Reshaping a small helical binder for a bacterial glycosyltransferase domain

The target is a glycosyltransferase 28 domain-containing protein from Bacillaceae: MIFVSLGTQRFRFDRLIHKLDNLCELGVVREKVIVQSGGYHYKVSSENFVFKDFLSIEEMQKFIQSSEVTILHGGTGSIITCLKGKKKPIVVPRLKKYGEHIDDHQQEIAQLFNSKELIEVVNDMEELNERINSVRNVVFTDSLPFDNGVEITNDIREYLHSIGENM

The starting binder has 85 residues: SYEKKKEIAIKILKVLISLMGLEGVIDSITKDEGDKFIKKLKKYTSNFTEKDFEALEDVFKEGGDPSNIDEVLEDITFFIQYVLN

This is the structural model for those sequences.
């Protein structure tokens, strides 16, 4: 199946959903398409779609793990969740020119992750099908030890605790 | 600039303090606290640009349900380890 997360933005993402619906109608995408929609209703012609308004972190992780392809908006939290699950996502940044966000901040985020080869960025919907085909079951192999994570987390907790004590 | 980094650090601190249930101290968070936070993390973030700090701030802006403090710290830590190291 294909898992799609649009986040919880105050903007619709019709450009991505309409393209996926078109690919399903053409028979090019045949998988079930599970969409976390952020509470917006999307009218689609294909029967492949299942819409979920909101997901917990645990539910999102479960769909990512069972997916062959994960497609995300350009949200940092969504991207990190996917990468922690050892999956390389396709990221379609929300763009101001399409009314999908107040600015192009998601494109800047996508460029950062792309510069580290952690994601596949798609800005043009005409590239989406090719990118879907190229990333099927690609596993992200972590080259950095996660052990530094405990040290970083402890340093942050120590500082936060010190603020609480001084107040 | 460093001043911009401090402004972002203060925003991050306020979110973290709120997630710890310490809302009563949020108004006390000043530029001095932002500076101390950056310095506490300097060994991990010494080469961060303003864009890197903006990306780090976004860990809190674009999620689903509000994460508990442990989940947010894991996400911040992951970002620092893999994206910015």
């Amino acid at each position: 199946m294909i898992f799609v997360s649009l986040g919880t933005q105050r903007f619709r993402f019709d450009r991505l959903i309409h393209k996926l619906d078109n690919l399903c109608e053409l028979g090019v995408v045949r998988e079930k398409v599970i969409v976390q929609s952020g509470g917006y209703h999307y009218k689609v012609s294909s029967e492949n779609f299942v819409f979920k308004d909101f997901l917990s972190i645990e539910e999102m992780q479960k769909f990512i793990q069972s997916s062959e392809v994960t497609i995300l908006h350009g949200g940092t939290g969504s991207i990190i969740t996917c990468l922690k699950g050892k999956k390389k996502p396709i990221v379609v940044p929300r763009l101001k020119k399409y009314g999908e966000h107040i600015d192009d901040h998601q494109q800047e985020i996508a460029q950062l992750f792309n510069s580290k080869e952690l994601i596949e960025v798609v800005n043009d919907m005409e590239e989406l099908n090719e990118r879907i085909n190229s990333v099927r079951n690609v596993v992200f192999t972590d080259s950095l030890p996660f052990d530094n994570g405990v040290e970083i987390t402890n340093d942050i907790r120590e500082y936060l605790h010190s603020i609480g004590e001084n107040m | 600039s460093y001043e911009k980094k401090k402004e972002i650090a203060i925003k991050i601190l306020k979110v973290l303090i709120s997630l710890m249930g310490l809302e009563g101290v949020i108004d006390s968070i000043t530029k001095d606290e932002g500076d101390k936070f950056i310095k506490k993390l300097k060994k991990y973030t010494s080469n961060f640009t303003e864009k890197d700090f903006e990306a780090l701030e976004d860990v809190f802006k674009e999620g689903g349900d509000p994460s508990n403090i442990d989940e947010v710290l894991e996400d911040i830590t992951f970002f620092i380890q893999y994206v910015l190291n």

The site is mostly helical. On one side, the target's Glu151 to Gly164 meet the binder's first and third helices. On the other, target residues around Thr76, Lys84, His105 and Phe113 face the fourth and fifth, with the fifth bridging both sides. Every structure and binding effect here is a computed estimate, not a measurement. Each variant is compared with the parent sequence, the best design up to that point.

What happens with methionine in place of the binder's Lys36, leucine in place of Lys40 and phenylalanine in place of Asp52? Computed binding goes down sharply, and no reliable complex emerges. In the parent, Lys36 rests on the target's Tyr159, Lys40 forms a salt bridge with Glu158, and Asp52 grazes Leu112. All three trade charge for a hydrophobic side chain, but their effects cannot be separated here.

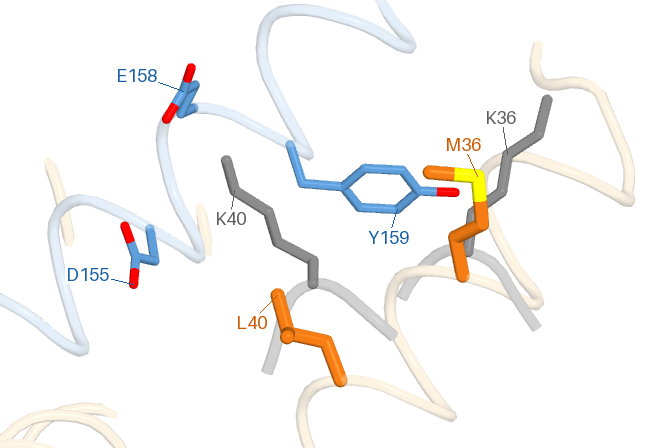
Leucine in place of Lys40 and methionine in place of Lys36, overlaid on the earlier pose near Asp155, Glu158 and Tyr159, with old side chains gray, new ones orange and target residues blue. The close-ups each come from a single predicted structure, whose polar contacts are dashed; only those that persist from model to model count as bonds in the text.

How does lysine in place of Ala55 fare? The variant is predicted to bind more weakly. This alanine in the binder's fourth helix only brushes the target's Ile109 and Leu112, whereas lysine presses against both. Burying a charge beside hydrophobic residues may cost more than the added contact returns. The binder's Phe78 also loses touch with target Lys84.

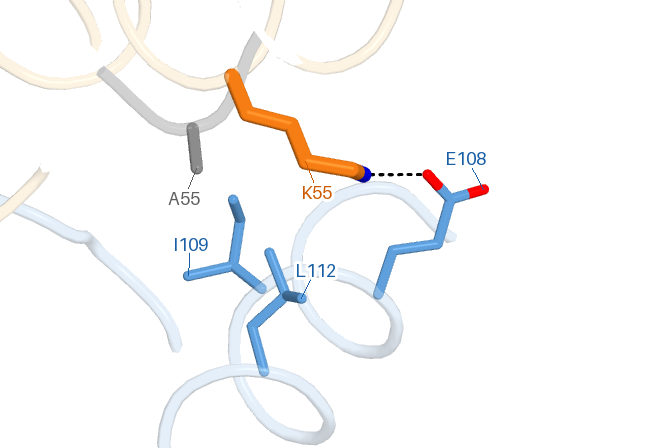
Lysine in place of Ala55, beside target Glu108, Ile109 and Leu112.

What about phenylalanine in place of Leu73, glutamine in place of Thr77 and leucine in place of Phe78? Predicted binding is far weaker, with no convincing docked structure. All three lie on the binder's fifth helix: Leu73 fits against the target's Thr153, Ile156 and Arg157, Thr77 hydrogen-bonds to Thr153, and Phe78 covers Ile80, Leu83 and Lys84. Resizing them together probably spoils a close fit.

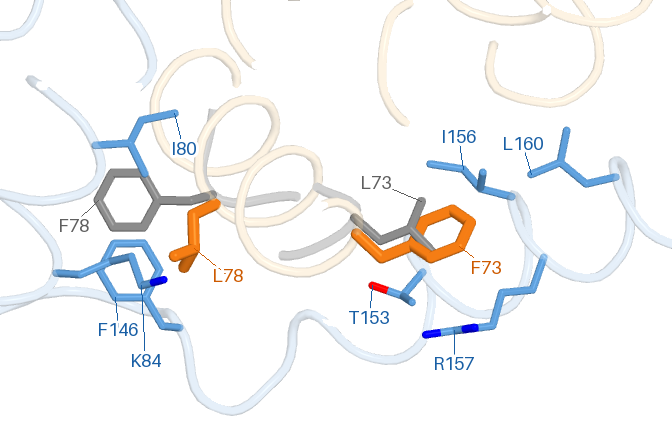
Leucine in place of Phe78 and phenylalanine in place of Leu73, near target Ile80, Lys84, Ile156 and Arg157.

What follows from phenylalanine in place of Ile17, asparagine in place of Phe37 and tyrosine in place of Glu71? Computed binding drops steeply, leaving no trustworthy pose. The binder's Ile17 and Phe37 normally cover a hydrophobic stripe formed by the target's Ile156, Tyr159, Leu160 and Ile163, while Glu71 hardly reaches Ile57. Crowding that stripe or facing it with a polar amide could each be responsible.

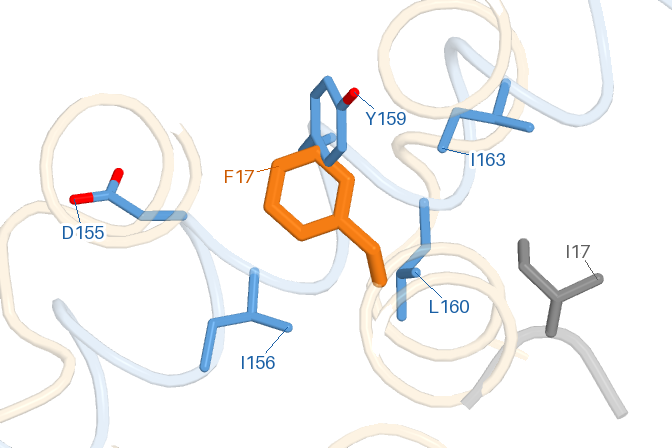
Phenylalanine in place of Ile17, overlaid on the earlier pose near target Tyr159, Leu160 and Ile163.

What does lysine in place of Phe78 do alone? This variant is predicted to bind much more weakly, and its placement is uncertain. A flexible, charged chain replaces the ring lying on the target's Ile80, Leu83 and Lys84. This parent presumably depends on that hydrophobic contact.

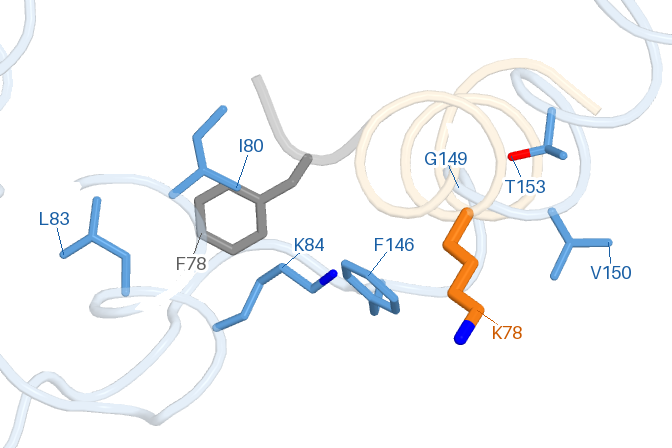
Lysine in place of Phe78, overlaid on the earlier pose near target Ile80, Leu83 and Lys84.

And leucine in place of Lys40 with tyrosine in place of Glu71? Computed binding goes up, and this becomes the parent sequence. Leucine gives up the salt bridge to the target's Glu158 but nestles against Asp155, Ile156 and Tyr159, while tyrosine settles onto Ile57. Added hydrophobic contact plausibly helps, though neither change can claim the credit alone. Both appeared in earlier variants that fared badly, so a poor combination does not condemn each member.

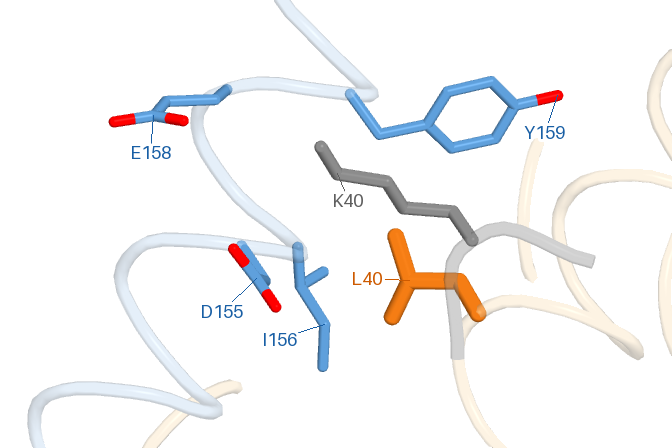
Leucine in place of Lys40, among target Asp155, Ile156, Glu158 and Tyr159.

How about leucine in place of Lys43 and glutamine in place of the new Tyr71? Computed binding goes down. The binder's Lys43 had a salt bridge to target Asp155, and leucine finds no lasting partner. Glutamine leaves the target's Ile57 and merely skims Lys84. Either loss could explain the decline.

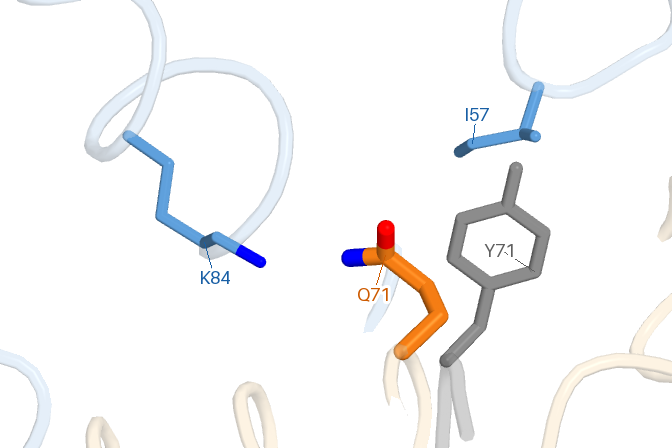
Glutamine in place of Tyr71, with target Ile57 and Lys84.

What does tyrosine in place of Val59 bring? The variant is predicted to bind more tightly and is carried forward. From the binder's fourth helix, valine touches the target's Thr76, while tyrosine extends over Gly77 too. Glycine has no side chain, so it likely leaves room for a flat ring to lie close to the backbone. The binder's Lys51 also gains a salt bridge with target Glu108.

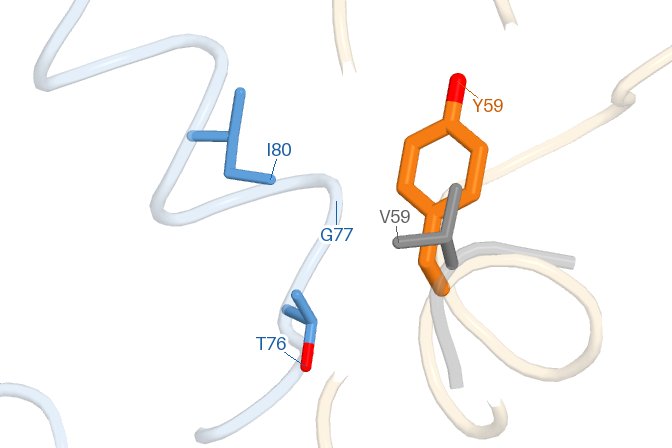
Tyrosine in place of Val59, near target Thr76, Gly77 and Ile80.

What comes of lysine in place of Asp58 and leucine in place of Glu74? Predicted binding falls a long way, without a dependable complex. The binder's Asp58 hydrogen-bonds to the target's His105 and to both the backbone and side chain of Thr76, and Glu74 pairs with Lys84. Lysine cannot accept those hydrogen bonds and leucine cannot form a salt bridge, so both changes are suspects.

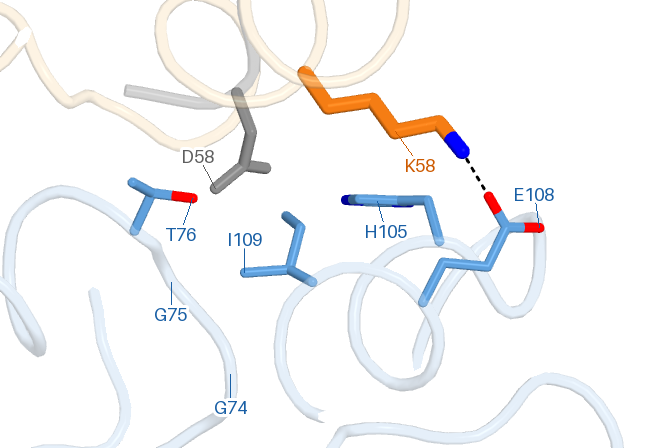
Lysine in place of Asp58, near target Thr76, His105 and Ile109.

What about leucine in place of Glu62, serine in place of Gly63 and glutamate in place of Asp75? This variant is predicted to bind far more weakly, with no settled pose. In the parent, Glu62 hydrogen-bonds to the target's Gln9, His101, His105 and Gln106, which leucine cannot do. That is a plausible cause, but serine also restricts a binder loop near target Gly77, and glutamate lengthens a side chain paired with target Lys84.

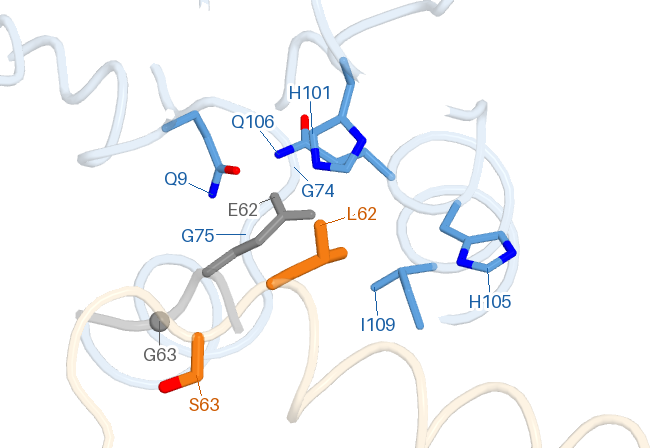
Leucine in place of Glu62 and serine in place of Gly63, near target Gln9, His101, His105 and Gln106.

Does tyrosine in place of Glu33 make a difference? Computed binding stays about level, and the change is not kept. This third-helix residue hydrogen-bonds to the target's Tyr159 through its backbone, which either side chain allows. Tyrosine keeps the contact with target Ile163 and adds Met167, apparently to little benefit.

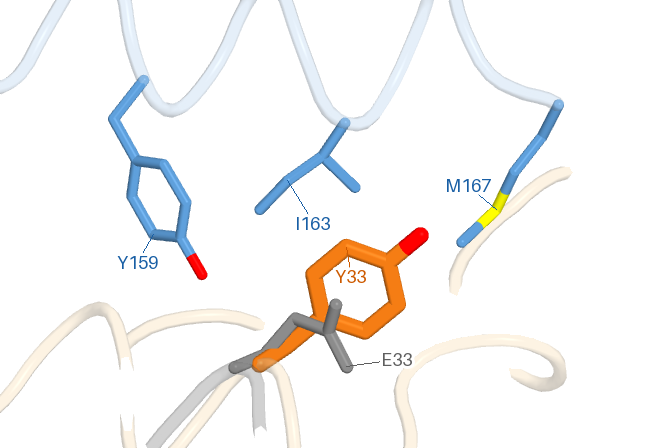
Tyrosine in place of Glu33, beside target Tyr159, Ile163 and Met167.

And isoleucine in place of Tyr82? Predicted binding is essentially unchanged, so the parent stands. Near the binder's end, tyrosine lies against the target's loop residues Leu144 and Pro145, while isoleucine turns to Phe113 and Leu118. The binder's Val83 meanwhile loses Phe113, so this looks like an even exchange of hydrophobic contacts.

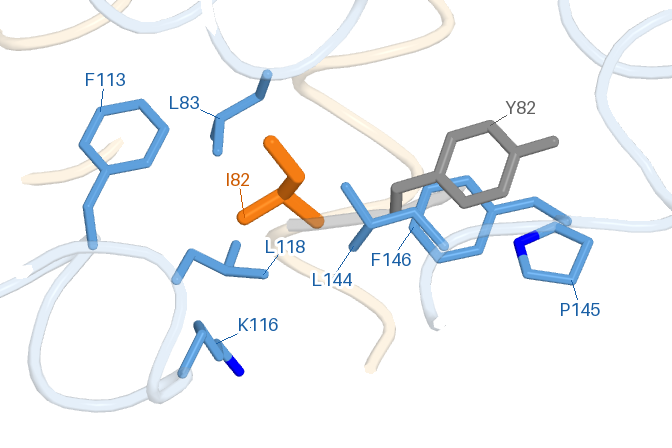
Isoleucine in place of Tyr82, among target Phe113, Leu118, Leu144 and Pro145.

What if isoleucine in place of Tyr82 comes with lysine in place of Asp32 and glycine in place of Lys36? Computed binding goes up, and all three changes enter the parent sequence. Isoleucine again meets the target's Phe113 and Leu118, but since it was neutral alone, the third-helix changes seem to matter. Asp32 had no steady partner and Lys36 leaned on target Tyr159, which both replacements only graze. Removing the side chain at 36 may let the helix settle, as the binder's Phe37 gains a backbone hydrogen bond to Tyr159 and its Tyr44 bonds to the backbone of target Glu151.

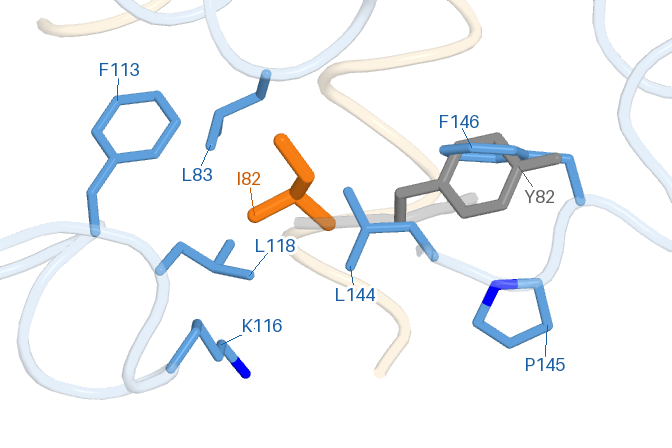
Isoleucine in place of Tyr82 in this variant, with target Phe113, Leu118, Leu144 and Pro145.

How does lysine in place of Phe78 behave alongside leucine in place of Gln81? The variant is predicted to bind about as well as the parent, and is not adopted. Lysine retains only the target's Lys84 from the ring's broad footprint, which now includes Leu144 and Phe146. Leucine trades a hydrogen bond to target Asn148 for contact with Ile152, while staying on Phe146. The same lysine was very costly earlier, so leucine or the changes accumulated since may compensate; the contacts do not say which.

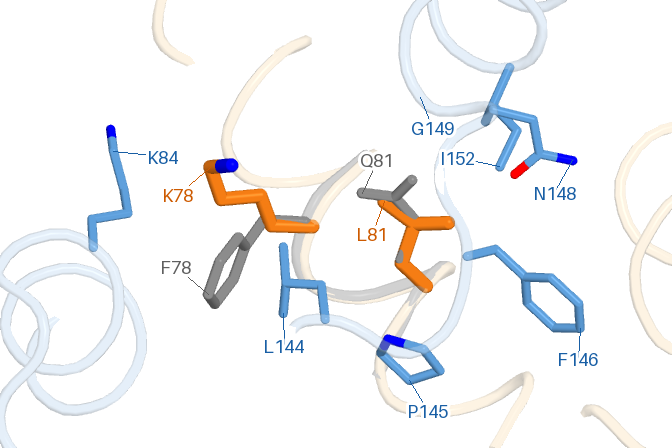
Leucine in place of Gln81 and lysine in place of Phe78, near target Lys84, Phe146, Asn148 and Ile152.

What happens with glutamine in place of Asp58, histidine in place of Glu62 and isoleucine in place of Phe78? Computed binding plunges, and no credible pose remains. In this parent, Asp58 still holds the target's Thr76 and His105, while Glu62 bonds to His73 and the backbone of Thr76, Gly77 and Ser78. Carboxylates suit such clusters of hydrogen-bond donors. Since losing the Phe78 ring was just tolerated, the acids are the likelier cause, though neither is tested alone.

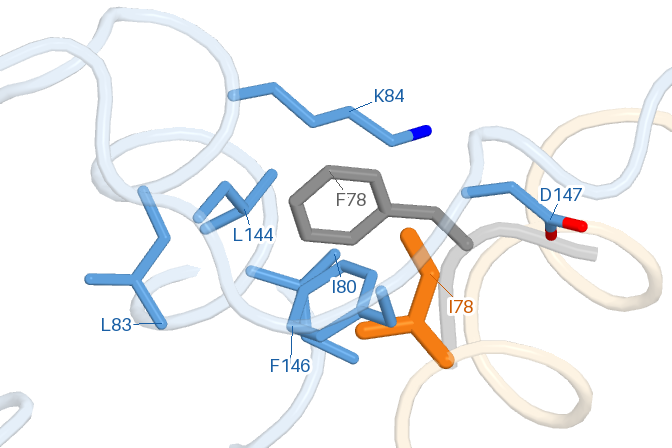
Isoleucine in place of Phe78, near target Ile80, Leu83, Lys84 and Phe146.

What about tyrosine in place of Glu33 with asparagine in place of Asp75? This variant is predicted to bind much more weakly. Tyrosine keeps its backbone bond to the target's Tyr159 and adds Leu160, but the binder's Leu13 loses Tyr159 and Ile163, and its Ile17 loses Leu160. Asparagine reduces the salt bridge with target Lys84 to a hydrogen bond. Tyrosine was harmless in an earlier parent, which points toward the lost charge, although the ring may now disturb the first helix.

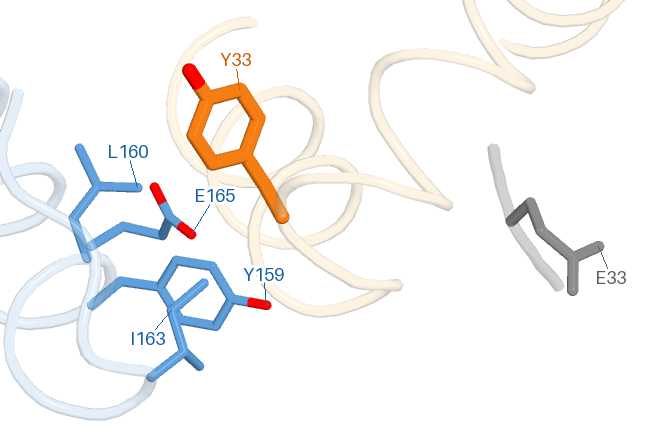
Tyrosine in place of Glu33, with the old binder overlaid on the new pose, near target Tyr159, Leu160 and Ile163.

The best design overall carries Lys32, Gly36, Leu40, Tyr59, Tyr71 and Ile82. It is predicted to bind far more tightly than the starting binder, with a confidently modelled interface: SYEKKKEIAIKILKVLISLMGLEGVIDSITKKEGDGFIKLLKKYTSNFTEKDFEALEDYFKEGGDPSNIDYVLEDITFFIQIVLN

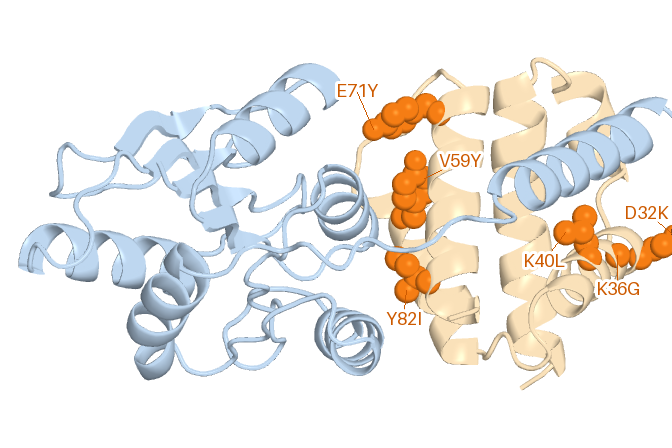
The final complex, with the target pale blue, the binder pale orange and side chains that differ from the start as orange spheres.

For this target, the predictions favor hydrophobic cover for the helix bearing Ile152, Ile156, Tyr159, Leu160 and Ile163, supplied by binder residues including Leu13, Ile17, Phe37, Leu40, Tyr44 and Leu73. They favor an aromatic ring at binder position 59, over the target's Thr76 and Gly77. Hydrophobic side chains at binder positions 78, 79 and 82 suit the patch around the target's Ile80, Phe113 and Phe146, with some latitude at 82 and, depending on context, at 78.

The polar contacts appear worth preserving too: binder acids at 58 and 62 for the target's His73 to Ser78 and His105, acids at 74 and 75 for its Lys84, and lysine at 43 for its Asp155. That evidence comes from combined changes, but every variant that replaced one of these residues is predicted to bind more weakly. The predictions also argue against lysine at binder position 55 and against resizing several closely fitted fifth-helix residues at once.